Interviewer: This site on carbon monoxide dehydrogenase subunit G, from a Gammaproteobacteria bacterium, mixes greasy side chains with lysines and arginines. How does a 78-residue minibinder cover the former without stranding those charges?

The target: MIIEGEYQLPCNITEAWRALNDPHTLKVCIAGCESIEMIGDNSFECLITAKYGPVKARFKSVLKLTNINAPRSYTLSGEGKGGAAGFGKGKADVQLTQEGEMTTLRYQAEFTVGGKLAQVGSRLVASTTRKLANDFFTRFSEELSGE

The starting binder: SRPPSEDELAELGRSKFPEEYAEMMEKGKDEEFEFDAEGEPSDEEVRFALFLMALSSARSFEGEEKEEFLEVALALAQ

This is the structural model for those sequences.
């Protein structure tokens, strides 16, 4: 499944790049993130407690950055562990373009949901991911503007 | 065949997952099913979590989409 989005960030490209790679900023912007730590130059480990209806799930996700062309683009890869539940993995190409005093972020992401979740996953992934991305970038924009 | 209503599925879920429901209700007013993906959840715990997610999704949609999630919930409770 492929989703894409475009967001305007109220900062220059250097600030946007720094914030997107700052564990403190990511922790604030990712809903349910209990911890996020750098485990390598281009790798983060996140402990996330996600809530969906009455279900509260804890999982770890490892996020890796590849194809890094700072401060303009990278590929973000993520994998959530779910064992028999068949949680998903994703890959996103992220691009930043400075436009005056603001930065345009564009992304194209591909998500794979397997196992027993596949029957539910395509609609949940599409509607939920767009909402989560919007929530993330709303919080991110507020963080960058000092709100 | 047409999937059962949300209420009918909730009753079926109580019959299918009695221990999981009991544990969820024992946690008091949170009424949350905690699922640790890093642990080794049993097949029943996984099915129950997915069942609850499907019902929650059904409450968020109308029409054909709602019916599809109700069908998923029914399949998980069988």
């Amino acid at each position: 499944m492929i989703i894409e989005g475009e967001y305007q960030l109220p900062c220059n490209i250097t600030e946007a790049w720094r914030a997107l790679n700052d564990p403190h900023t990511l922790k604030v912007c990712i809903a349910g993130c209990e911890s996020i730590e750098m485990i390598g130059d281009n790798s983060f480990e996140c402990l996330i407690t996600a809530k969906y209806g009455p279900v509260k799930a804890r999982f770890k996700s490892v996020l890796k950055l590849t194809n890094i062309n700072a401060p303009r683009s990278y590929t973000l890869s993520g994998e959530g562990k779910g064992g028999a539940a068949g949680f998903g993995k994703g890959k996103a190409d992220v691009q930043l373009t400075q436009e005056g005093e603001m930065t345009t972020l564009r992304y194209q992401a591909e998500f794979t949901v397997g196992g027993k979740l596949a029957q539910v996953g395509s609609r949940l992934v599409a509607s939920t991911t767009r909402k989560l991305a919007n929530d993330f970038f709303t919080r991110f924009s507020e963080e960058l503007s000092g709100e | 065949s047409r999937p059962p209503s949300e209420d009918e599925l909730a009753e079926l879920g109580r019959s299918k997952f009695p221990e999981e429901y009991a544990e969820m209700m024992e946690k008091g007013k949170d009424e949350e099913f905690e699922f640790d993906a890093e642990g080794e959840p049993s097949d029943e715990e996984v099915r129950f979590a997915l069942f609850l997610m499907a019902l929650s999704s059904a409450r968020s949609f109308e029409g054909e989409e709602k019916e599809e999630f109700l069908e998923v919930a029914l399949a998980l409770a069988q």

Designer: It begins by pairing a strand with the target's P54 to R58 and laying two helices against the target's Y52 and its K116 to L124 stretch. All structures and changes in binding here are predictions, not measurements.

Interviewer: A script picks the binder edits, and each design is compared with the working design, the best so far. Does A37P+E38R+M53L+S57F damage the interface?

Designer: Yes, predicted binding suffers, and no reliable pose emerges. Proline cannot donate a backbone hydrogen bond to the target's R58, arginine would face its K60, and phenylalanine cannot hydrogen-bond to its Y52. Any could contribute.

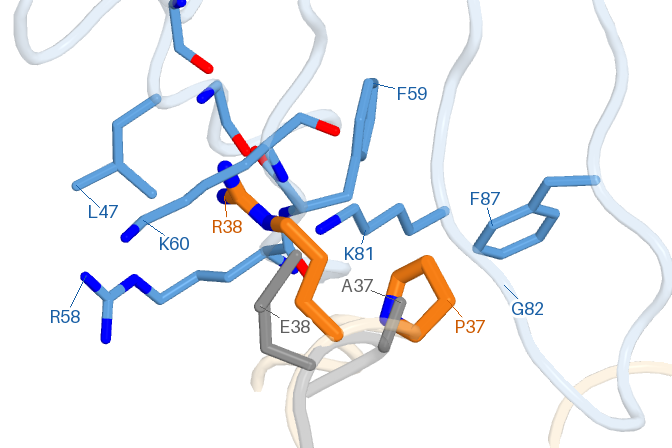
A37P+E38R, overlaid on the earlier pose near target R58, F59 and K60, with old side chains gray, new ones orange and target residues blue. Throughout, dashed lines are the polar contacts of just the one model drawn; the description keeps to bonds found in a majority of the models.

Interviewer: Does E34S+F35V+A37F+V72R improve recognition?

Designer: Yes, predicted recognition improves, and all four edits enter the working design. Binder V35 keeps the strand pairing but gives up the old ring's contacts, while F37 reaches the target's G82, A85 and L117. Binder R72 adds a hydrogen bond to the target's Q119 backbone. No edit can take sole credit.

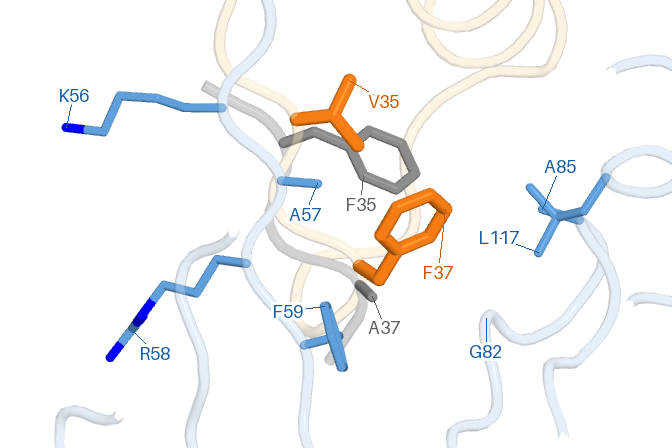
A37F+F35V beside target R58, F59, G82, A85 and L117.

Interviewer: Is L50A+S57P+E68Y+F69L an improvement or a regression?

Designer: A large predicted regression, with no dependable pose. Alanine would cover less of the target's L117 and V120, proline could disrupt the binder's helix, and tyrosine cannot keep the salt bridge to target R123.

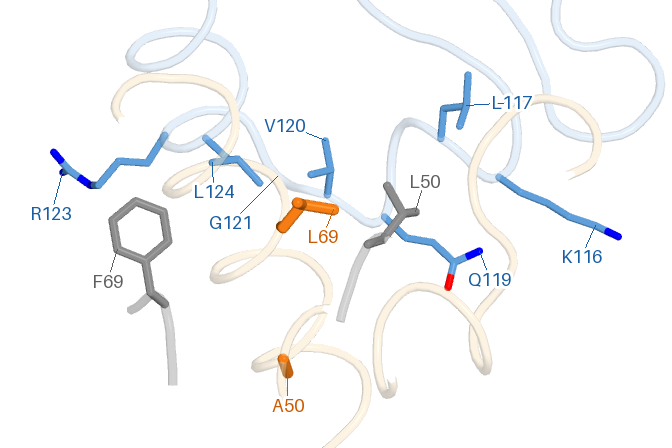
L50A+F69L, overlaid on the earlier pose near target L117, V120, R123 and L124.

Interviewer: Does V35I+D36L+D43R+F69M lose or gain affinity?

Designer: It loses much predicted affinity, and its placement is uncertain. Binder D36 and D43 form salt bridges with the target's R58 and K116. Removing one charge and reversing the other plausibly hurts.

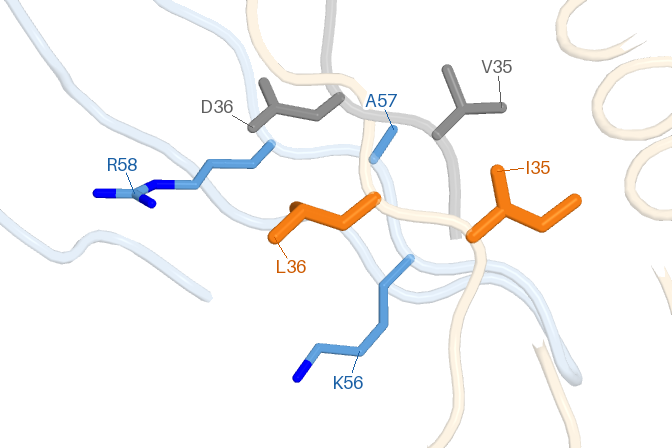
V35I+D36L beside target K56, A57 and R58.

Interviewer: Does E32R+S34T+S57L+E68I make a weaker binder?

Designer: Yes, weaker in the prediction. Salt bridges to the target's K56 and R123 vanish, as does the hydrogen bond to its Y52. Binder R32 touches more residues but sits near the like-charged target K51. Extra contact apparently cannot repay those losses.

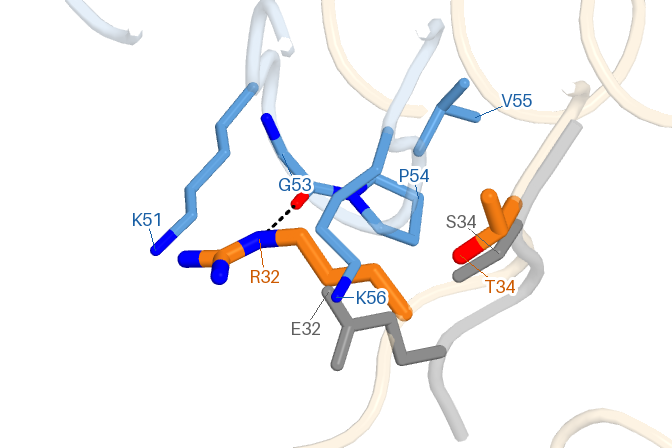
E32R+S34T beside target K51, P54 and K56.

Interviewer: Classify V35I+E38F+A49F+R72I as affinity-enhancing, affinity-reducing or neutral.

Designer: About neutral, as computed, so the working design stays. Binder F38 spreads over the target's L47 and R58 to K60, and I35 reaches its A57, but I72 loses the bond to its Q119 backbone. Gains and losses may cancel.

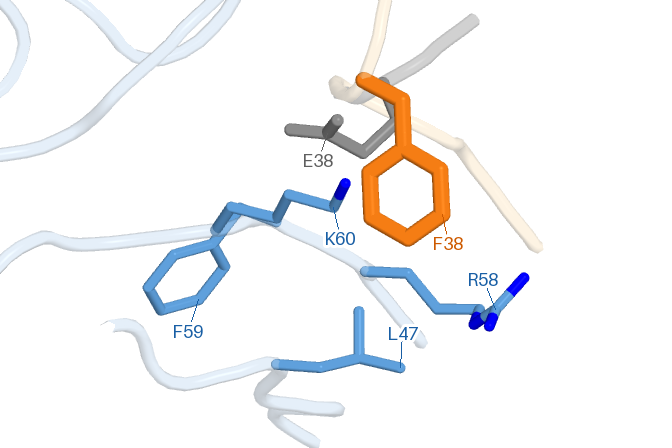
E38F beside target L47, R58, F59 and K60.

Interviewer: Does E32K+F37H+A54E+E68K harm the interface?

Designer: Yes, predicted binding suffers badly, leaving no trustworthy pose. Two acids that pair with the target's K56 and R123 become potentially repulsive lysines, and histidine is more polar than the ring that lay against its F59.

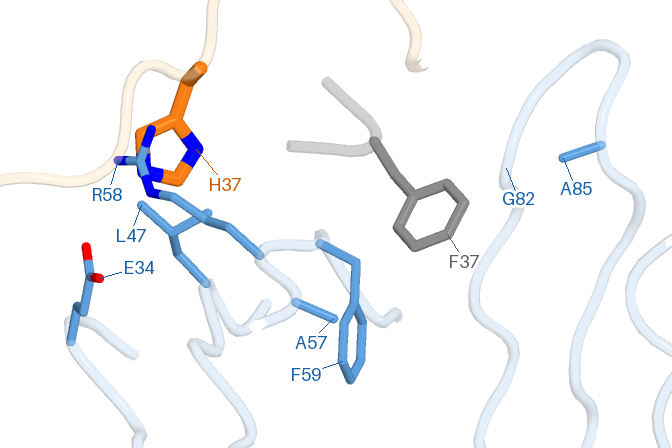
F37H, overlaid on the earlier pose near target F59, G82 and A85.

Interviewer: Does D36E+L50K+F69D+R72E give better recognition?

Designer: No, predicted recognition worsens sharply, and the pose is unresolved. Charges replace binder L50 and F69, which cover the target's L117, V120 and L124. Burying charge on such greasy surface is usually costly.

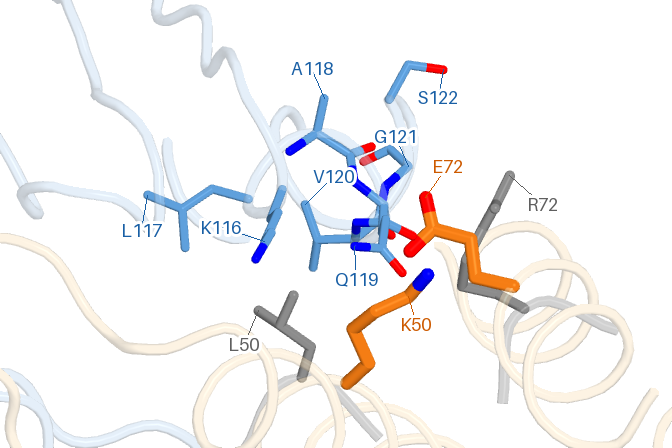
L50K+R72E, overlaid on the earlier pose near target L117, Q119 and V120.

Interviewer: Is V35F+D43P+L52R+R72V a step forward or back?

Designer: A long step back in the prediction, without a credible pose. Proline removes the salt bridge to target K116, and arginine replaces a leucine resting on target P54 and V55. Restoring F35 might also crowd the binder's newer F37.

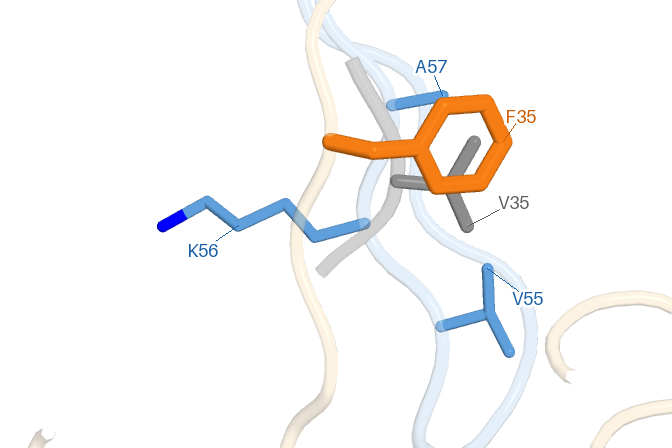
V35F beside target V55, K56 and A57.

Interviewer: Does affinity rise or fall with E31R+E32I+D36T+L52Y?

Designer: Predicted affinity falls steeply, and the binder finds no clear position. It sheds the acids paired with the target's K56 and R58 while adding an arginine, probably a poor match for this positive strand.

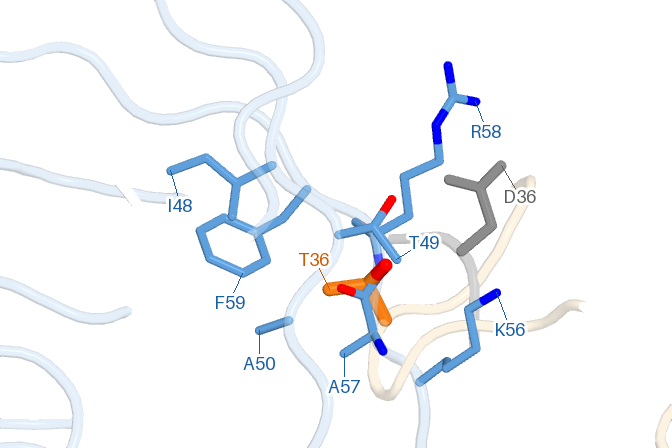
D36T, overlaid on the earlier pose near target K56, A57 and R58.

Interviewer: Does K29W+D36Y+E38W+E68D weaken binding?

Designer: Yes, greatly, the prediction says. Binder Y36 trades a salt bridge with target R58 for a hydrogen bond, and the shorter D68 hardly reaches target R123. Binder W38 adds contact, evidently without compensating, while W29 makes no lasting contact.

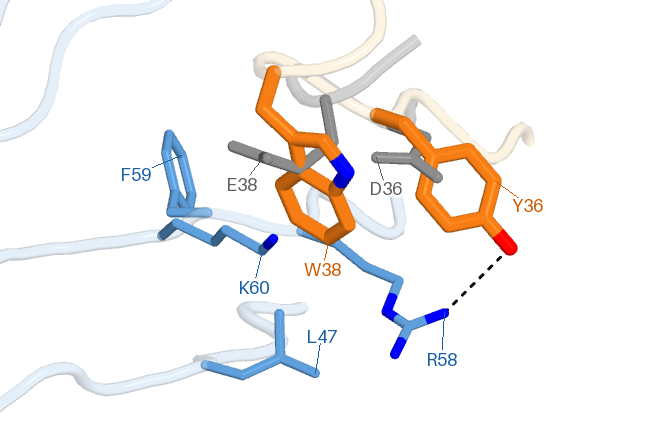
E38W+D36Y beside target R58, F59 and K60.

Interviewer: How would you classify D7E+E32P+E38Y+E65D?

Designer: Affinity-reducing, as modelled. Binder Y38 gains a hydrogen bond to target R58, and D65 keeps its pairing with target R123. Binder P32 loses the salt bridge to target K56, which may matter more.

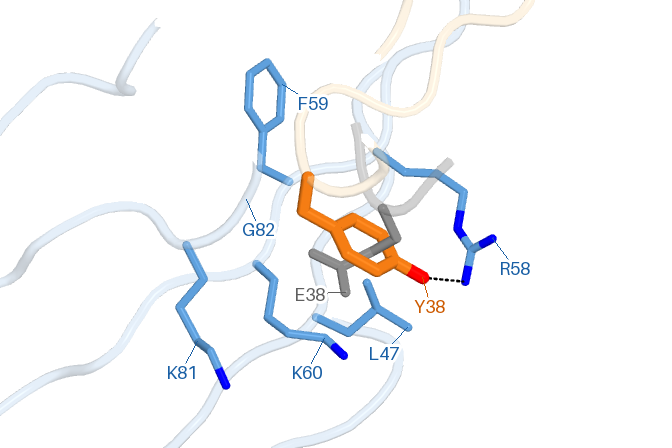
E38Y beside target L47, R58, F59 and K60.

Interviewer: Does L52F+S56I+E65D+L76V damage the interface?

Designer: Yes, predicted binding suffers heavily, with no settled pose. Larger side chains at binder positions 52 and 56 may crowd the target's turn around P54, though the contacts don't establish a cause.

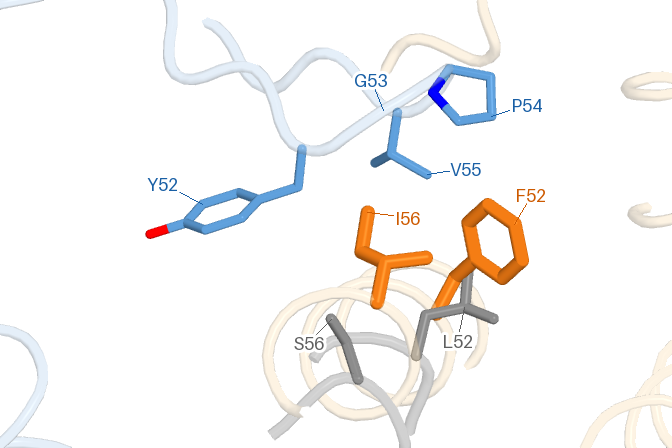
L52F+S56I beside target Y52, G53, P54 and V55.

Interviewer: Does A49F+S57H+F69Y+L76I improve recognition?

Designer: Yes, predicted recognition improves, and the working design takes all four. Binder Y69 keeps an aromatic ring against the target's R123 and L124 and adds hydrogen bonds to its V120, G121 and L124 backbone. Binder H57 retains the bond to target Y52 while adding contact there and at L124. Binder F49 extends to target A57, and I76 still meets target Q119. Pairing rings with hydrogen bonds may explain the gain, but no edit is isolated.

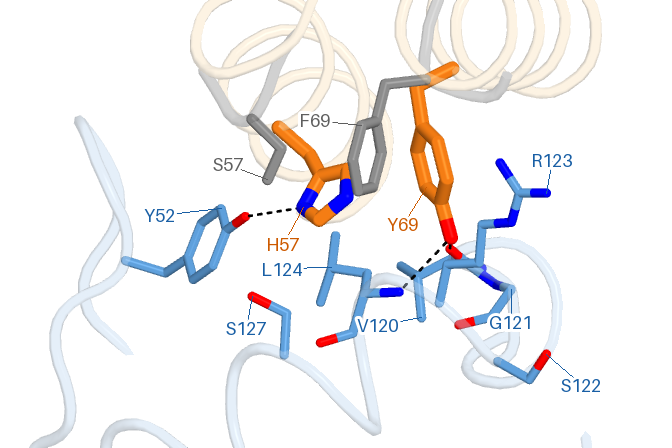
F69Y+S57H beside target Y52, V120, G121, R123 and L124.

Interviewer: Is D43E+S56I+F61K+E65Y an improvement or a regression?

Designer: A large computed regression. Binder E43 keeps its charge yet loses the salt bridge to target K116, suggesting that length matters. Binder I56 touches more of the target's turn, and Y65 hydrogen-bonds to target R123, but binder F37 and V46 both leave target A85.

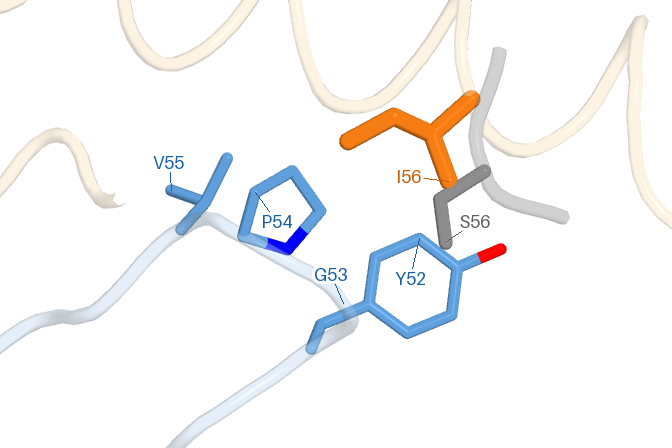
S56I beside target Y52, P54 and V55.

Interviewer: Does F33Y+E44N+M53L+E65D lose or gain affinity?

Designer: It loses predicted affinity. Binder Y33 preserves the strand pairing, but L53 exchanges the target's V120 for its V55. The salt bridge to target R123 passes from binder E68 to D65, and binder Y69 loses its bond to target V120. The helices may sit less snugly.

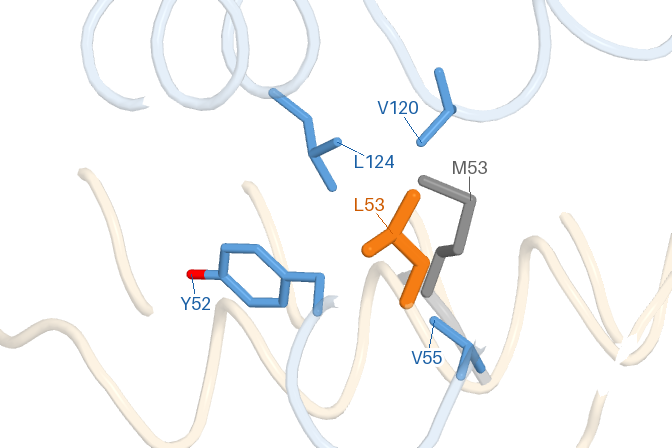
M53L beside target Y52, V55, V120 and L124.

Interviewer: Does E31D+E32S+S56G+Y69R make a weaker binder?

Designer: Yes, it is predicted to be far weaker. Binder R69 forfeits the tyrosine's backbone bonds and brings positive charge near target R123. Binder S32 loses salt bridges to target K51 and K56, although binder D30 picks up the latter.

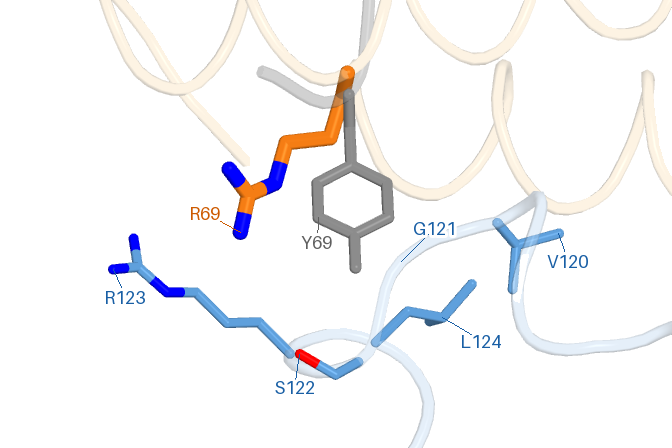
Y69R beside target V120, G121, R123 and L124.

Interviewer: Where does F37Y+E38D+F61Q+E64Q fall: enhancing, reducing or neutral?

Designer: Strongly affinity-reducing, as computed. Binder Y37 moves from the target's G82 and A85 toward its F59, G83 and F87, perhaps to accommodate the hydroxyl. Binder D38 keeps the salt bridge to target K60 but loses the bond to its backbone. These shifts don't clearly explain so large a drop.

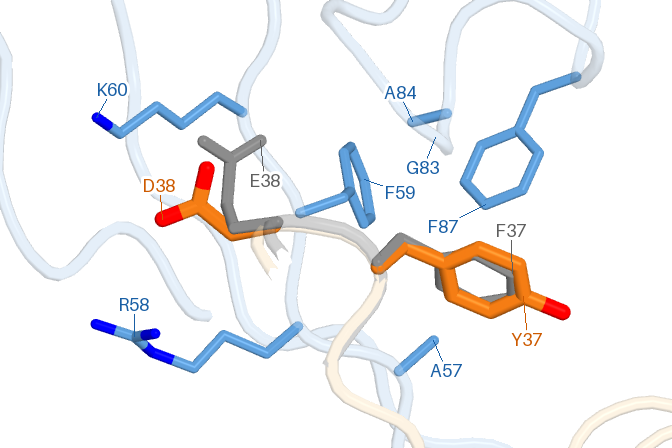
F37Y+E38D beside target R58, F59, K60, G83 and F87.

Interviewer: Does E32A+S34N+E64Q+R72A hurt the interface?

Designer: Yes, predicted binding suffers greatly, and the pose shifts. Binder A32 cannot pair with the target's K51 and K56, and A72 loses hold of its Q119 to G121. Losing anchors on both strand and helix may let the binder slide.

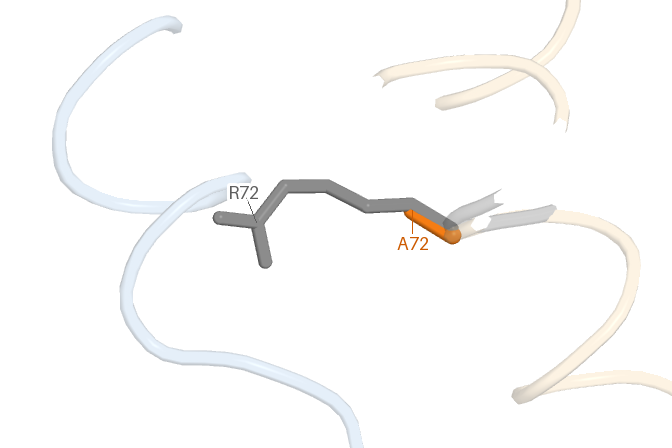
R72A, with the old binder overlaid on the new pose and no target residue near enough to draw.

Interviewer: Which design is best overall?

Designer: The one combining E34S+F35V+A37F+V72R with A49F+S57H+F69Y+L76I. It is predicted to bind far better than the start, with a confidently modelled interface.

Its sequence: SRPPSEDELAELGRSKFPEEYAEMMEKGKDEEFSVDFEGEPSDEEVRFFLFLMALSHARSFEGEEKEEYLERALAIAQ

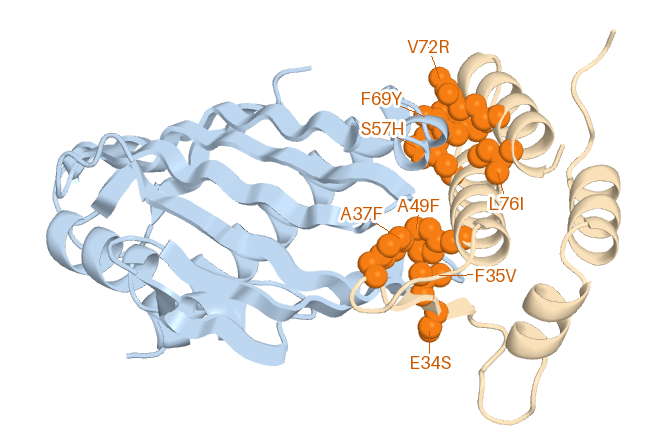
The whole final complex, target pale blue and binder pale orange, with side chains that differ from the start as orange spheres.

Interviewer: So what does this target want from a binder?

Designer: The predictions favor backbone pairing through binder positions 33, 35 and 37, with phenylalanine at 37 and a greasy core of F49, L50, L52 and M53. Around that, they favor acids: binder E32 for target K51 and K56, D36 for R58, D43 for K116 and E68 for R123. On the helices, they favor side chains that both cover surface and hydrogen-bond: binder H57 against target Y52, and Y69 and R72 against the backbone from target Q119 to L124.

They disfavor removing, reversing or resizing those acids, putting charge in the core, and placing proline at the interface. Since the edits come in groups, each preference remains an inference.